Mutating a minibinder against the major exported protein of Planctomycetes bacterium Pan216

The target is the major exported protein of Planctomycetes bacterium Pan216, or possibly one domain of it: MPEIAFCTIEGVEGESNVKDQEGNIDVLQFDHDVSKDVDPLDCSKVRSDRRHSSASFIKYMDKATPVLFQKLVQGETIPSIEIKWYRQPADGSAEPEHYFTHKFESCIITSVRPSMSNALEGGPSGHHECVEFGYRQLTWTSETGGTEFTDEIRT

The starting minibinder is: SIFDAYFDQFFDSVSDEQIERGRRWWLRIIEEGFAGLDSEVARRVKAEMLRALDRSFERRRRRAAN

Structure prediction before any mutation:
């Protein structure tokens, strides 16, 4: 499917060469979850707050890697990590449509690790790494729907 | 160290014929990534990464020689 995503990490230069994304980070995979625990026998007794997972994404190993390691080692708060999602427009035009955005704020890098698959040609192989981070606030924006919602994680 | 584990996994994915190219590639990436960063933390992390790269390369090169 032609869904594509790009990440902008404040203070970190990536190596994307995609038109209008130069210097950002190509996102090869993204994982994130917000959920609630419910009693399987009585869903009306949902009393726990929603839970935010840390977020993670797969990127190429590149010049952003050393900087991300420095931020991990120092425990530096990154003001924002933003992931913009693109798809083929329904009308079939050539320009990808920015339809959705995750904006994570007050982020801490928690992991940078190799994410290697089979190095043979043709697959999702290559020199990849998984970057995992925590955050204190997340805004979801439907760019095409013109709506958004912000959730802040209290201490 | 976390850098030793990182580079060992990288070099395990690289063929015997490409380990020297892989080392040069990482030298460039580390230099480019830290270009213009001169804080004490940046210098320490860069030095640790370069040392880990060298150790990992030497371990891998010895394996390739067997």
């Amino acid at each position: 499917m032609p869904e594509i995503a790009f990440c902008t990490i404040e203070g970190v230069e990536g190596e994307s060469n995609v038109k209008d994304q130069e210097g950002n980070i190509d996102v090869l995979q993204f994982d994130h979850d917000v959920s609630k625990d419910v009693d399987p026998l009585d869903c009306s007794k949902v009393r726990s707050d929603r839970r935010h997972s840390s977020a993670s994404f797969i990127k190429y190993m590149d010049k952003a890697t050393p900087v991300l390691f420095q931020k991990l080692v120092q425990g530096e708060t990154i003001p924002s990590i933003e992931i913009k999602w693109y798809r083929q427009p329904a009308d079939g035009s050539a320009e990808p449509e920015h339809y959705f955005t995750h904006k994570f704020e007050s982020c801490i890098i928690t992991s940078v690790r190799p994410s290697m698959s089979n190095a043979l040609e043709g697959g999702p192989s290559g020199h990849h790494e998984c970057v995992e981070f925590g955050y204190r606030q997340l805004t979801w924006t439907s760019e095409t729907g013109g709506t958004e919602f912000t959730d802040e994680i209290r201490t | 160290s976390i850098f030793d584990a990182y580079f060992d996994q990288f070099f395990d994915s690289v063929s015997d014929e490409q380990i020297e190219r892989g080392r040069r590639w990482w030298l460039r990436i580390i230099e480019e990534g830290f270009a213009g960063l001169d804080s004490e933390v940046a210098r320490r992390v860069k030095a640790e990464m370069l040392r880990a790269l060298d150790r990992s390369f030497e371990r891998r090169r010895r394996r390739a020689a067997n």

All structures and outcomes described here are computed predictions about the binding interface, not measurements.

The first candidate carries the binder mutations Y6F, E32I and G33K, and it badly underperforms the starting design in silico. No reliable bound pose emerges, so only the old contacts offer clues. In helix 1, Y6 rests against target M61, F69, R113 and P114 and hydrogen bonds to E129, a bond phenylalanine cannot make. In helix 2, E32I removes a negative charge near the target's E15, while G33K puts a long side chain close to its K63, P66 and V67. The lost bond and crowding are both plausible causes. The start remains the running best.

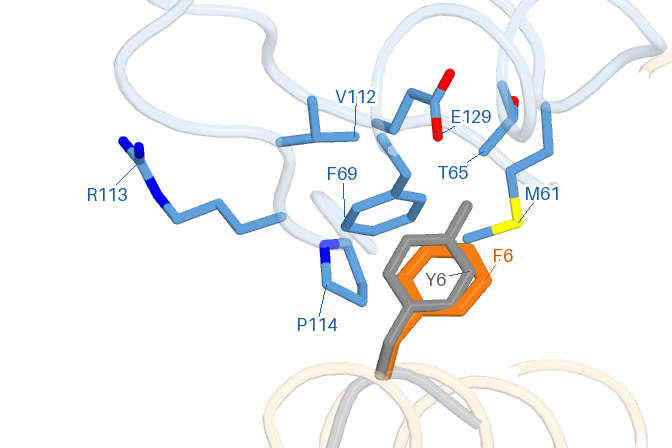
Y6F laid onto the earlier design's pose near target F69, P114 and E129, with the old side chain gray, the new one orange and target residues blue. Dashes in these pictures mark polar contacts in a single prediction; the text counts only contacts that most of the models share.

With Y6W, A42R and M49S, the modelled interface deteriorates sharply, and the binder cannot be placed with confidence. Tryptophan is bulkier than Y6 and lacks its hydroxyl. In helix 3, arginine replaces a small residue that grazes target Q70, and serine gives up the greasy reach of M49 to target P66 and F69. Any of these could be responsible, and none is kept.

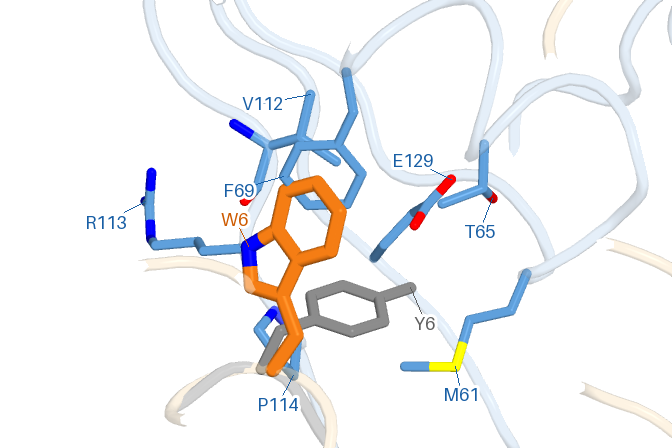
Y6W overlaid on the earlier design's pose, among target M61, F69, P114 and E129.

The pair I30E and R44Y is expected to hurt greatly and is dropped. Binder I30 only brushes target P66, and R44 only brushes V73, so the old contacts say little about why no dependable pose is found. One possibility is that I30 helps hold the binder's helices together, a job that suits a charged glutamate poorly.

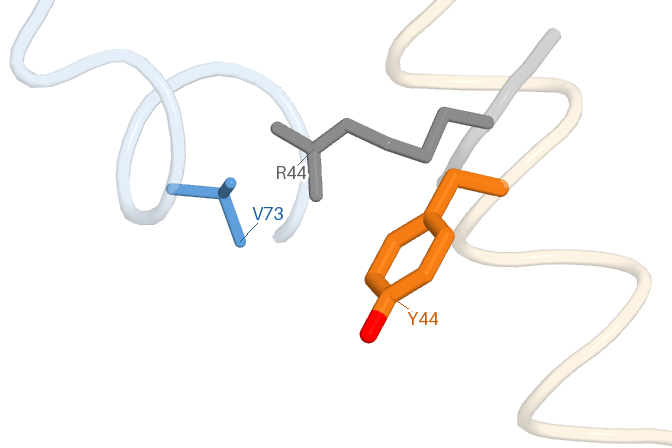
R44Y superimposed on the earlier design's pose beside target V73.

F10L with F34Y performs about level with the running best in silico. In helix 1, leucine trades the contact of F10 with target H127 for M61 and P114. In helix 2, tyrosine keeps the ring against target P66 and Q70, adds V67 and hydrogen bonds to Q70. Elsewhere, binder F3, I30 and E32 gain contacts, while I2 and M49 lose target F69. The gains and losses may cancel, and the start is retained.

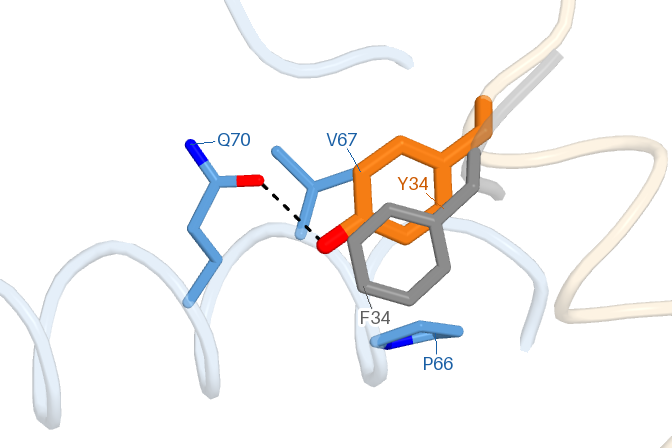
F34Y with target P66, V67 and Q70.

Next come S13M, V14I and M49H, which underperform by a wide margin in silico and yield no trustworthy pose. Binder S13 had lain against target M116, with V14 just reaching H127. M49H, like M49S, puts a more polar side chain beside the target's nonpolar P66 and F69. That is a reasonable suspect, though the other mutations cannot be cleared. All are discarded.

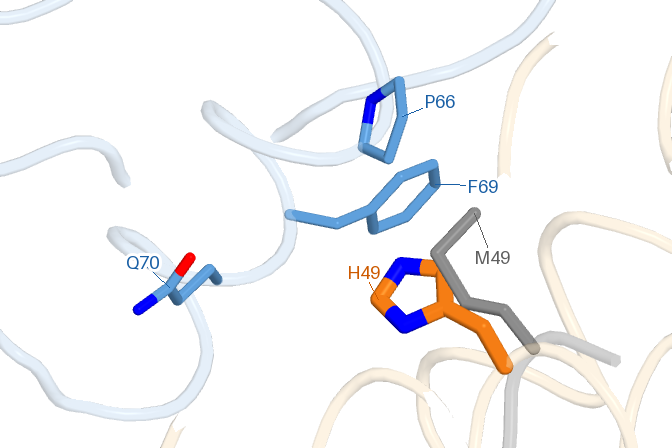
M49H next to target P66, F69 and Q70.

Combining Y6W, F10T and L37Q makes the modelled interface much worse, again leaving the pose uncertain. Tryptophan replaces the tyrosine that bonds to target E129, threonine removes the ring that meets H127, and glutamine makes a loop position near V67 and Q70 polar. Altering two neighboring aromatics may cost helix 1 its footing. The running best is unchanged.

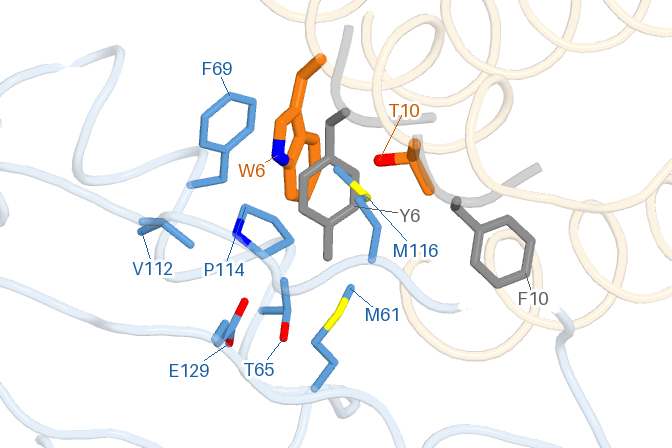
Y6W and F10T facing target M61, F69, P114, M116 and E129.

The candidate with I2P, A42S and R60A outperforms the start in silico. Serine adds a hydroxyl that hydrogen bonds to target Q70, which alanine had hardly reached. Proline, often comfortable at the beginning of a helix, touches target F69 more lightly than I2 did and skims V73. Binder position 60 has no lasting target contact either way. Nearby, binder F3 gains target V73 and V45 gains Q74, although F34 loses Q70. The new bond is an appealing explanation, but it is not tested alone. All three mutations enter the running best.

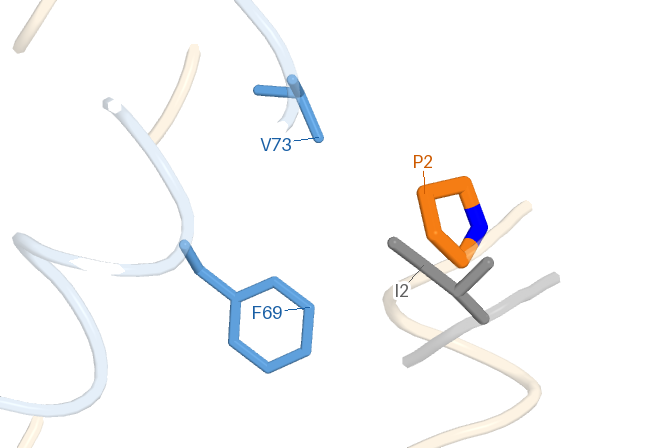
I2P alongside target F69 and V73.

Adding W25D, A35E and S56A leaves the modelled interface essentially unchanged. In helix 2, W25 had covered target M61 and P124, and aspartate retains only P124. Binder positions 35 and 56 make no sustained contact before or after. Even a large aromatic at the interface can apparently be dispensable. This candidate is not adopted.

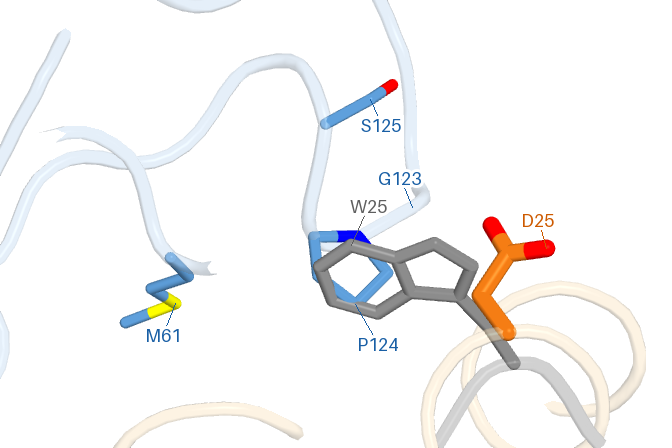
W25D near target M61, G123, P124 and S125.

I30V and F34A together are expected to hurt considerably. Valine grazes target P66 much as isoleucine did, but alanine loses the contact F34 made with that proline, and binder V45 slips off target Q74. Aromatic rings stack well on proline, and tyrosine was tolerated at position 34, so losing the ring is the likelier cause. Neither mutation is carried forward.

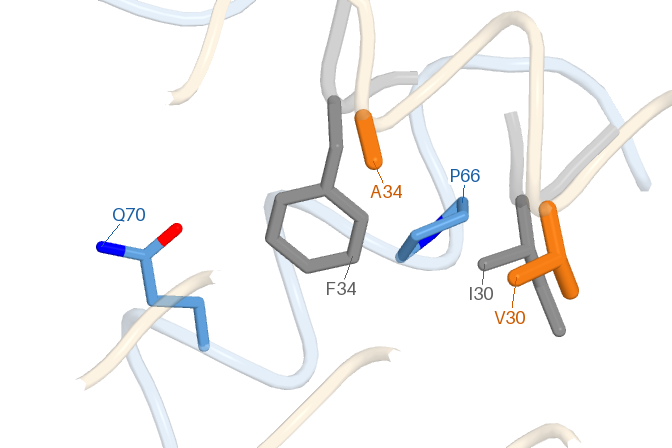
F34A and I30V with target P66 and Q70.

With F3Y, Q9K and S42N, the candidate falls far short of the running best in silico. Tyrosine still meets target F69 and V73, and lysine still lies on P114, but asparagine loses the serine's hydrogen bond to Q70. Binder Y6 also shifts from target V112 and R113 toward T65, and F10 leaves M61. New contacts from binder I29 and E32 to target K63 evidently do not compensate, and the set is rejected.

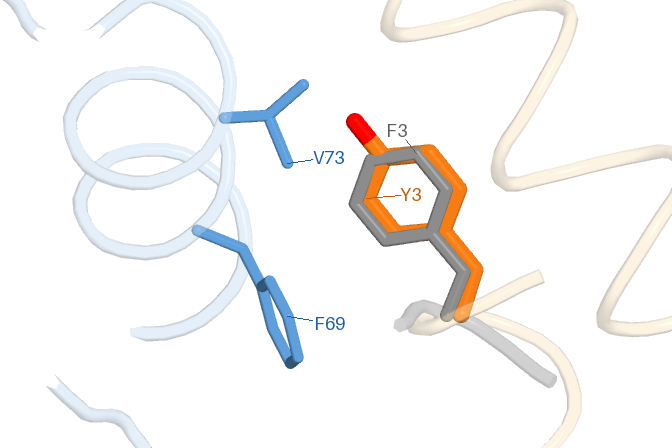
F3Y beside target F69 and V73.

The modelled interface deteriorates severely with E32Q, G33R and L37V, and no credible pose remains. Glutamine should ease the repulsion from target E15, and valine trims a residue that scarcely meets V67. Arginine, like the earlier lysine, brings bulk and positive charge to a glycine position near target K63, P66 and V67. There may be no room for it, but both candidates also changed binder E32, so the cause stays open. The running best stands.

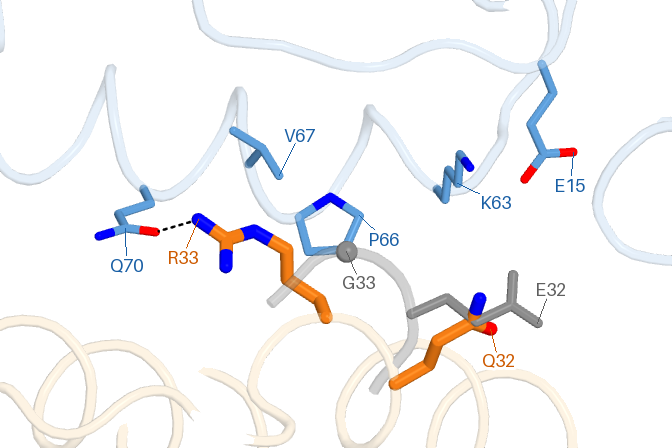
G33R and E32Q near target E15, K63, P66, V67 and Q70.

S42N returns with V45L, and the pair strongly underperforms in silico. Leucine keeps the valine's contacts with target Q70 and Q74 and adds V73, while asparagine again fails to bond to Q70. Both candidates with S42N fare poorly, suggesting that serine has the right length for this bond, although leucine may also be too large here. S42 and V45 stay.

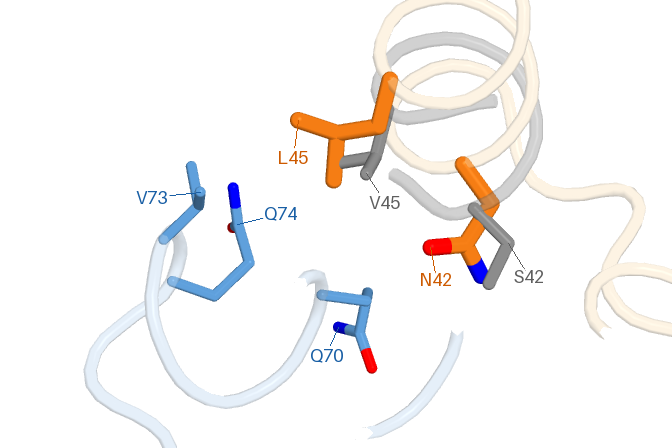
V45L and S42N opposite target Q70, V73 and Q74.

W26I, V45K and M49Y are expected to do substantial harm, and the binder finds no convincing placement. Isoleucine shrinks the helix 2 side chain that covered target M61 and T65. Lysine puts a charge where valine sat against target Q70 and Q74, and tyrosine sets a rigid ring where flexible methionine fitted P66 and F69. With so much packing disturbed, no single mutation can be blamed, and all are left behind.

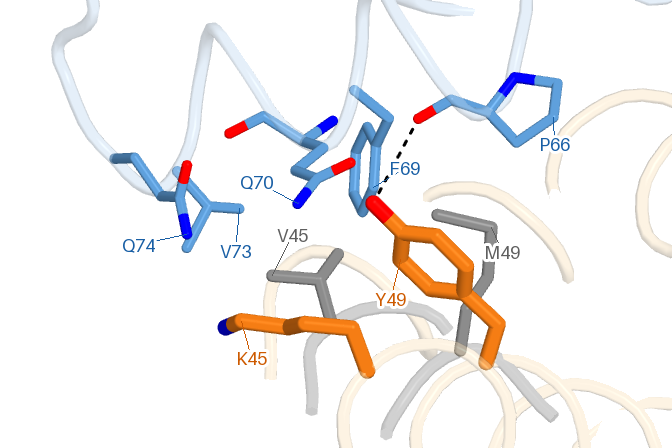
M49Y and V45K with target P66, F69, Q70, V73 and Q74.

Introducing F3R, Y6K and F34L also causes a steep decline in the modelled interface, with no reliable pose. Binder F3 and Y6 had shared target F69, and F34 had rested on P66. Lysine could in principle pair with target E129, but two positive charges probably suit the nonpolar surface around F69 poorly. The running best keeps these aromatics for now.

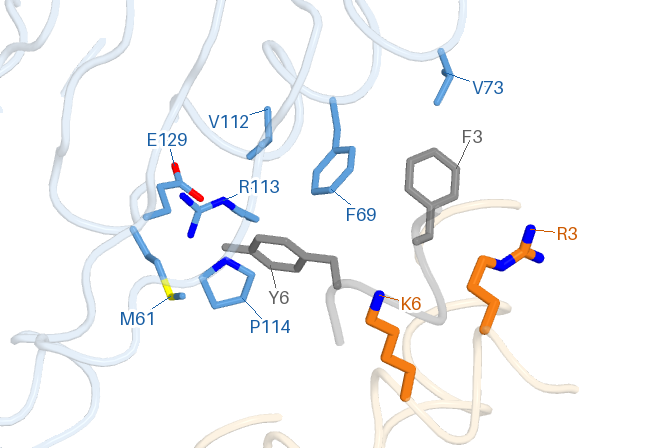
Y6K and F3R laid onto the earlier design's pose, near target F69, V73, P114 and E129.

The candidate bearing Y6H and E32Y underperforms heavily in silico, gives no confident placement and is set aside. Histidine is shorter than tyrosine and may be unable to reach target E129 while covering F69, V112, R113 and P114. E32Y removes the like charge near target E15 but adds bulk. Every replacement of Y6 so far has accompanied a large loss, always alongside other mutations.

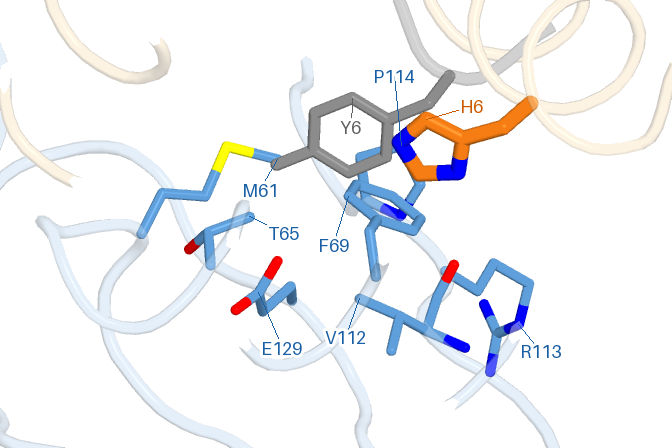
Y6H surrounded by target F69, V112, R113, P114 and E129.

When G22H is paired with W25D, the modelled interface improves. G22 in helix 2 had no stable contact, whereas histidine lies against target G122 and G123 and hydrogen bonds to the backbone of G122. Aspartate again keeps target P124 and gives up M61. Binder R21 now reaches target G122, and W26 and I29 reach P124. Since W25D was part of a neutral candidate, histidine probably drives the gain, perhaps helped by the space tryptophan vacates. Both mutations join the running best.

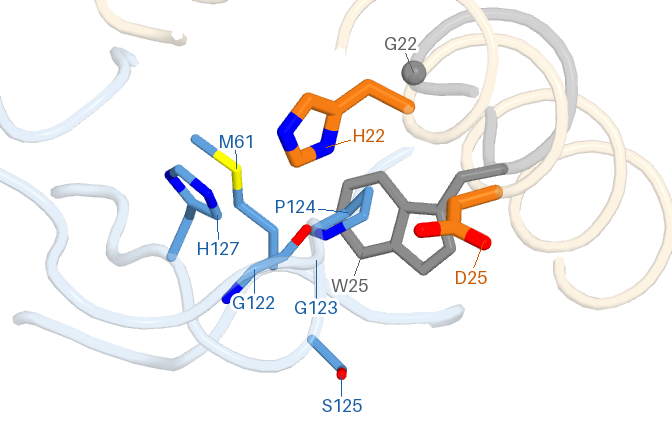
W25D and G22H by target M61, G122, G123, P124 and H127.

F10R, W26Q and F34Y are expected to hurt, though less drastically than the earlier setbacks. Arginine exchanges target H127 for P114, forms a salt bridge with E129 and bonds to the backbone of H128. Y34 bonds to target Q70, and binder R28 pairs with target E15. However, glutamine keeps only M61 of the tryptophan's contacts, losing T65 and P124, while binder Y6 loses target V112 and R113. The added polar bonds seem not to repay the lost packing, so the running best holds.

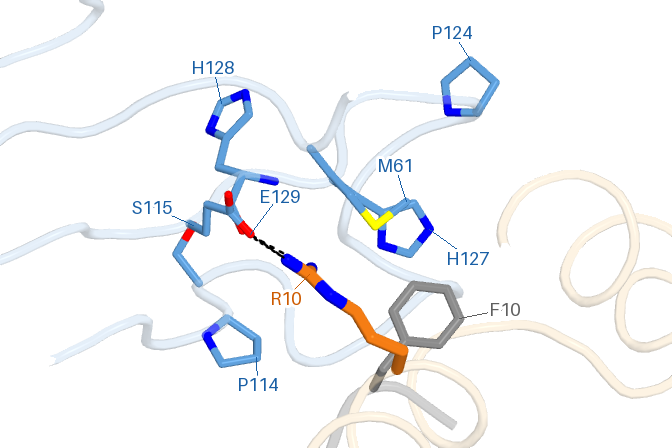
F10R among target M61, P114, H127, H128 and E129.

F3I, S13F and D38N outperform the running best in silico. Isoleucine preserves the contacts of F3 with target F69 and V73, showing that they need no ring. In helix 1, S13 no longer had a steady partner, and phenylalanine now reaches target M116, a good nonpolar match. Binder loop position 38 stays away from the target, while V45 gains target V73. The F13 contact is a plausible source of the gain, though it is not isolated. All three are kept.

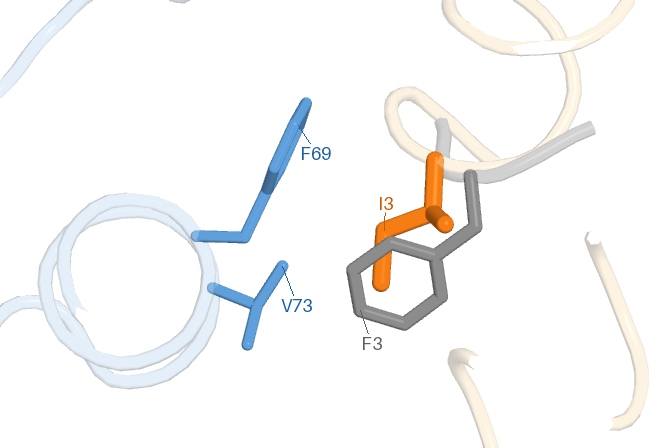
F3I against target F69 and V73.

This is the best design overall, combining I2P, F3I, S13F, G22H, W25D, D38N, A42S and R60A. It far outperforms the start in silico, and its interface is predicted with confidence. In this model, binder P2 rests on target L72 and H22 lies against H127, so the earlier bond to G122 should be treated as tentative.

The final sequence is: SPIDAYFDQFFDFVSDEQIERHRRDWLRIIEEGFAGLNSEVSRRVKAEMLRALDRSFERARRRAAN

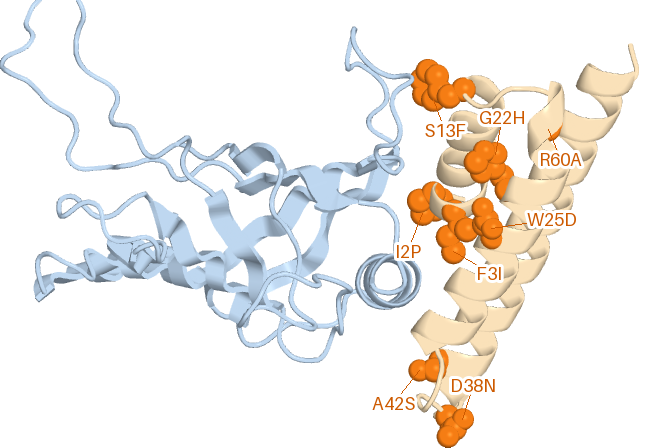
The whole final complex, with the target pale blue, the binder pale orange and side chains that differ from the start shown as orange spheres.

For this target, the predictions favor broad nonpolar packing with a few well-placed hydrogen bonds. In binder helix 1, they favor tyrosine at 6, spanning target F69, V112, R113 and P114 and bonding to E129. Around it belong a hydrophobic residue at 3 for target F69 and V73, phenylalanine or perhaps leucine at 10 for M61, and phenylalanine at 13 for M116. In helix 2, they favor histidine at 22 with the smaller aspartate at 25, tryptophan at 26 on target M61 and T65, and an aromatic ring at 34 on P66. In helix 3, they favor serine at 42 for target Q70, valine at 45 for Q70, V73 and Q74, and methionine at 49 for P66 and F69.

The predictions argue against replacing binder Y6, putting long positive side chains at 33, lengthening S42 to asparagine, or trading nonpolar packing for charged and polar groups. Binder E32 remains near the like charge of target E15, yet no candidate that replaces it does better. Because the mutations came in groups, these preferences are inferences, firmest where several candidates agree.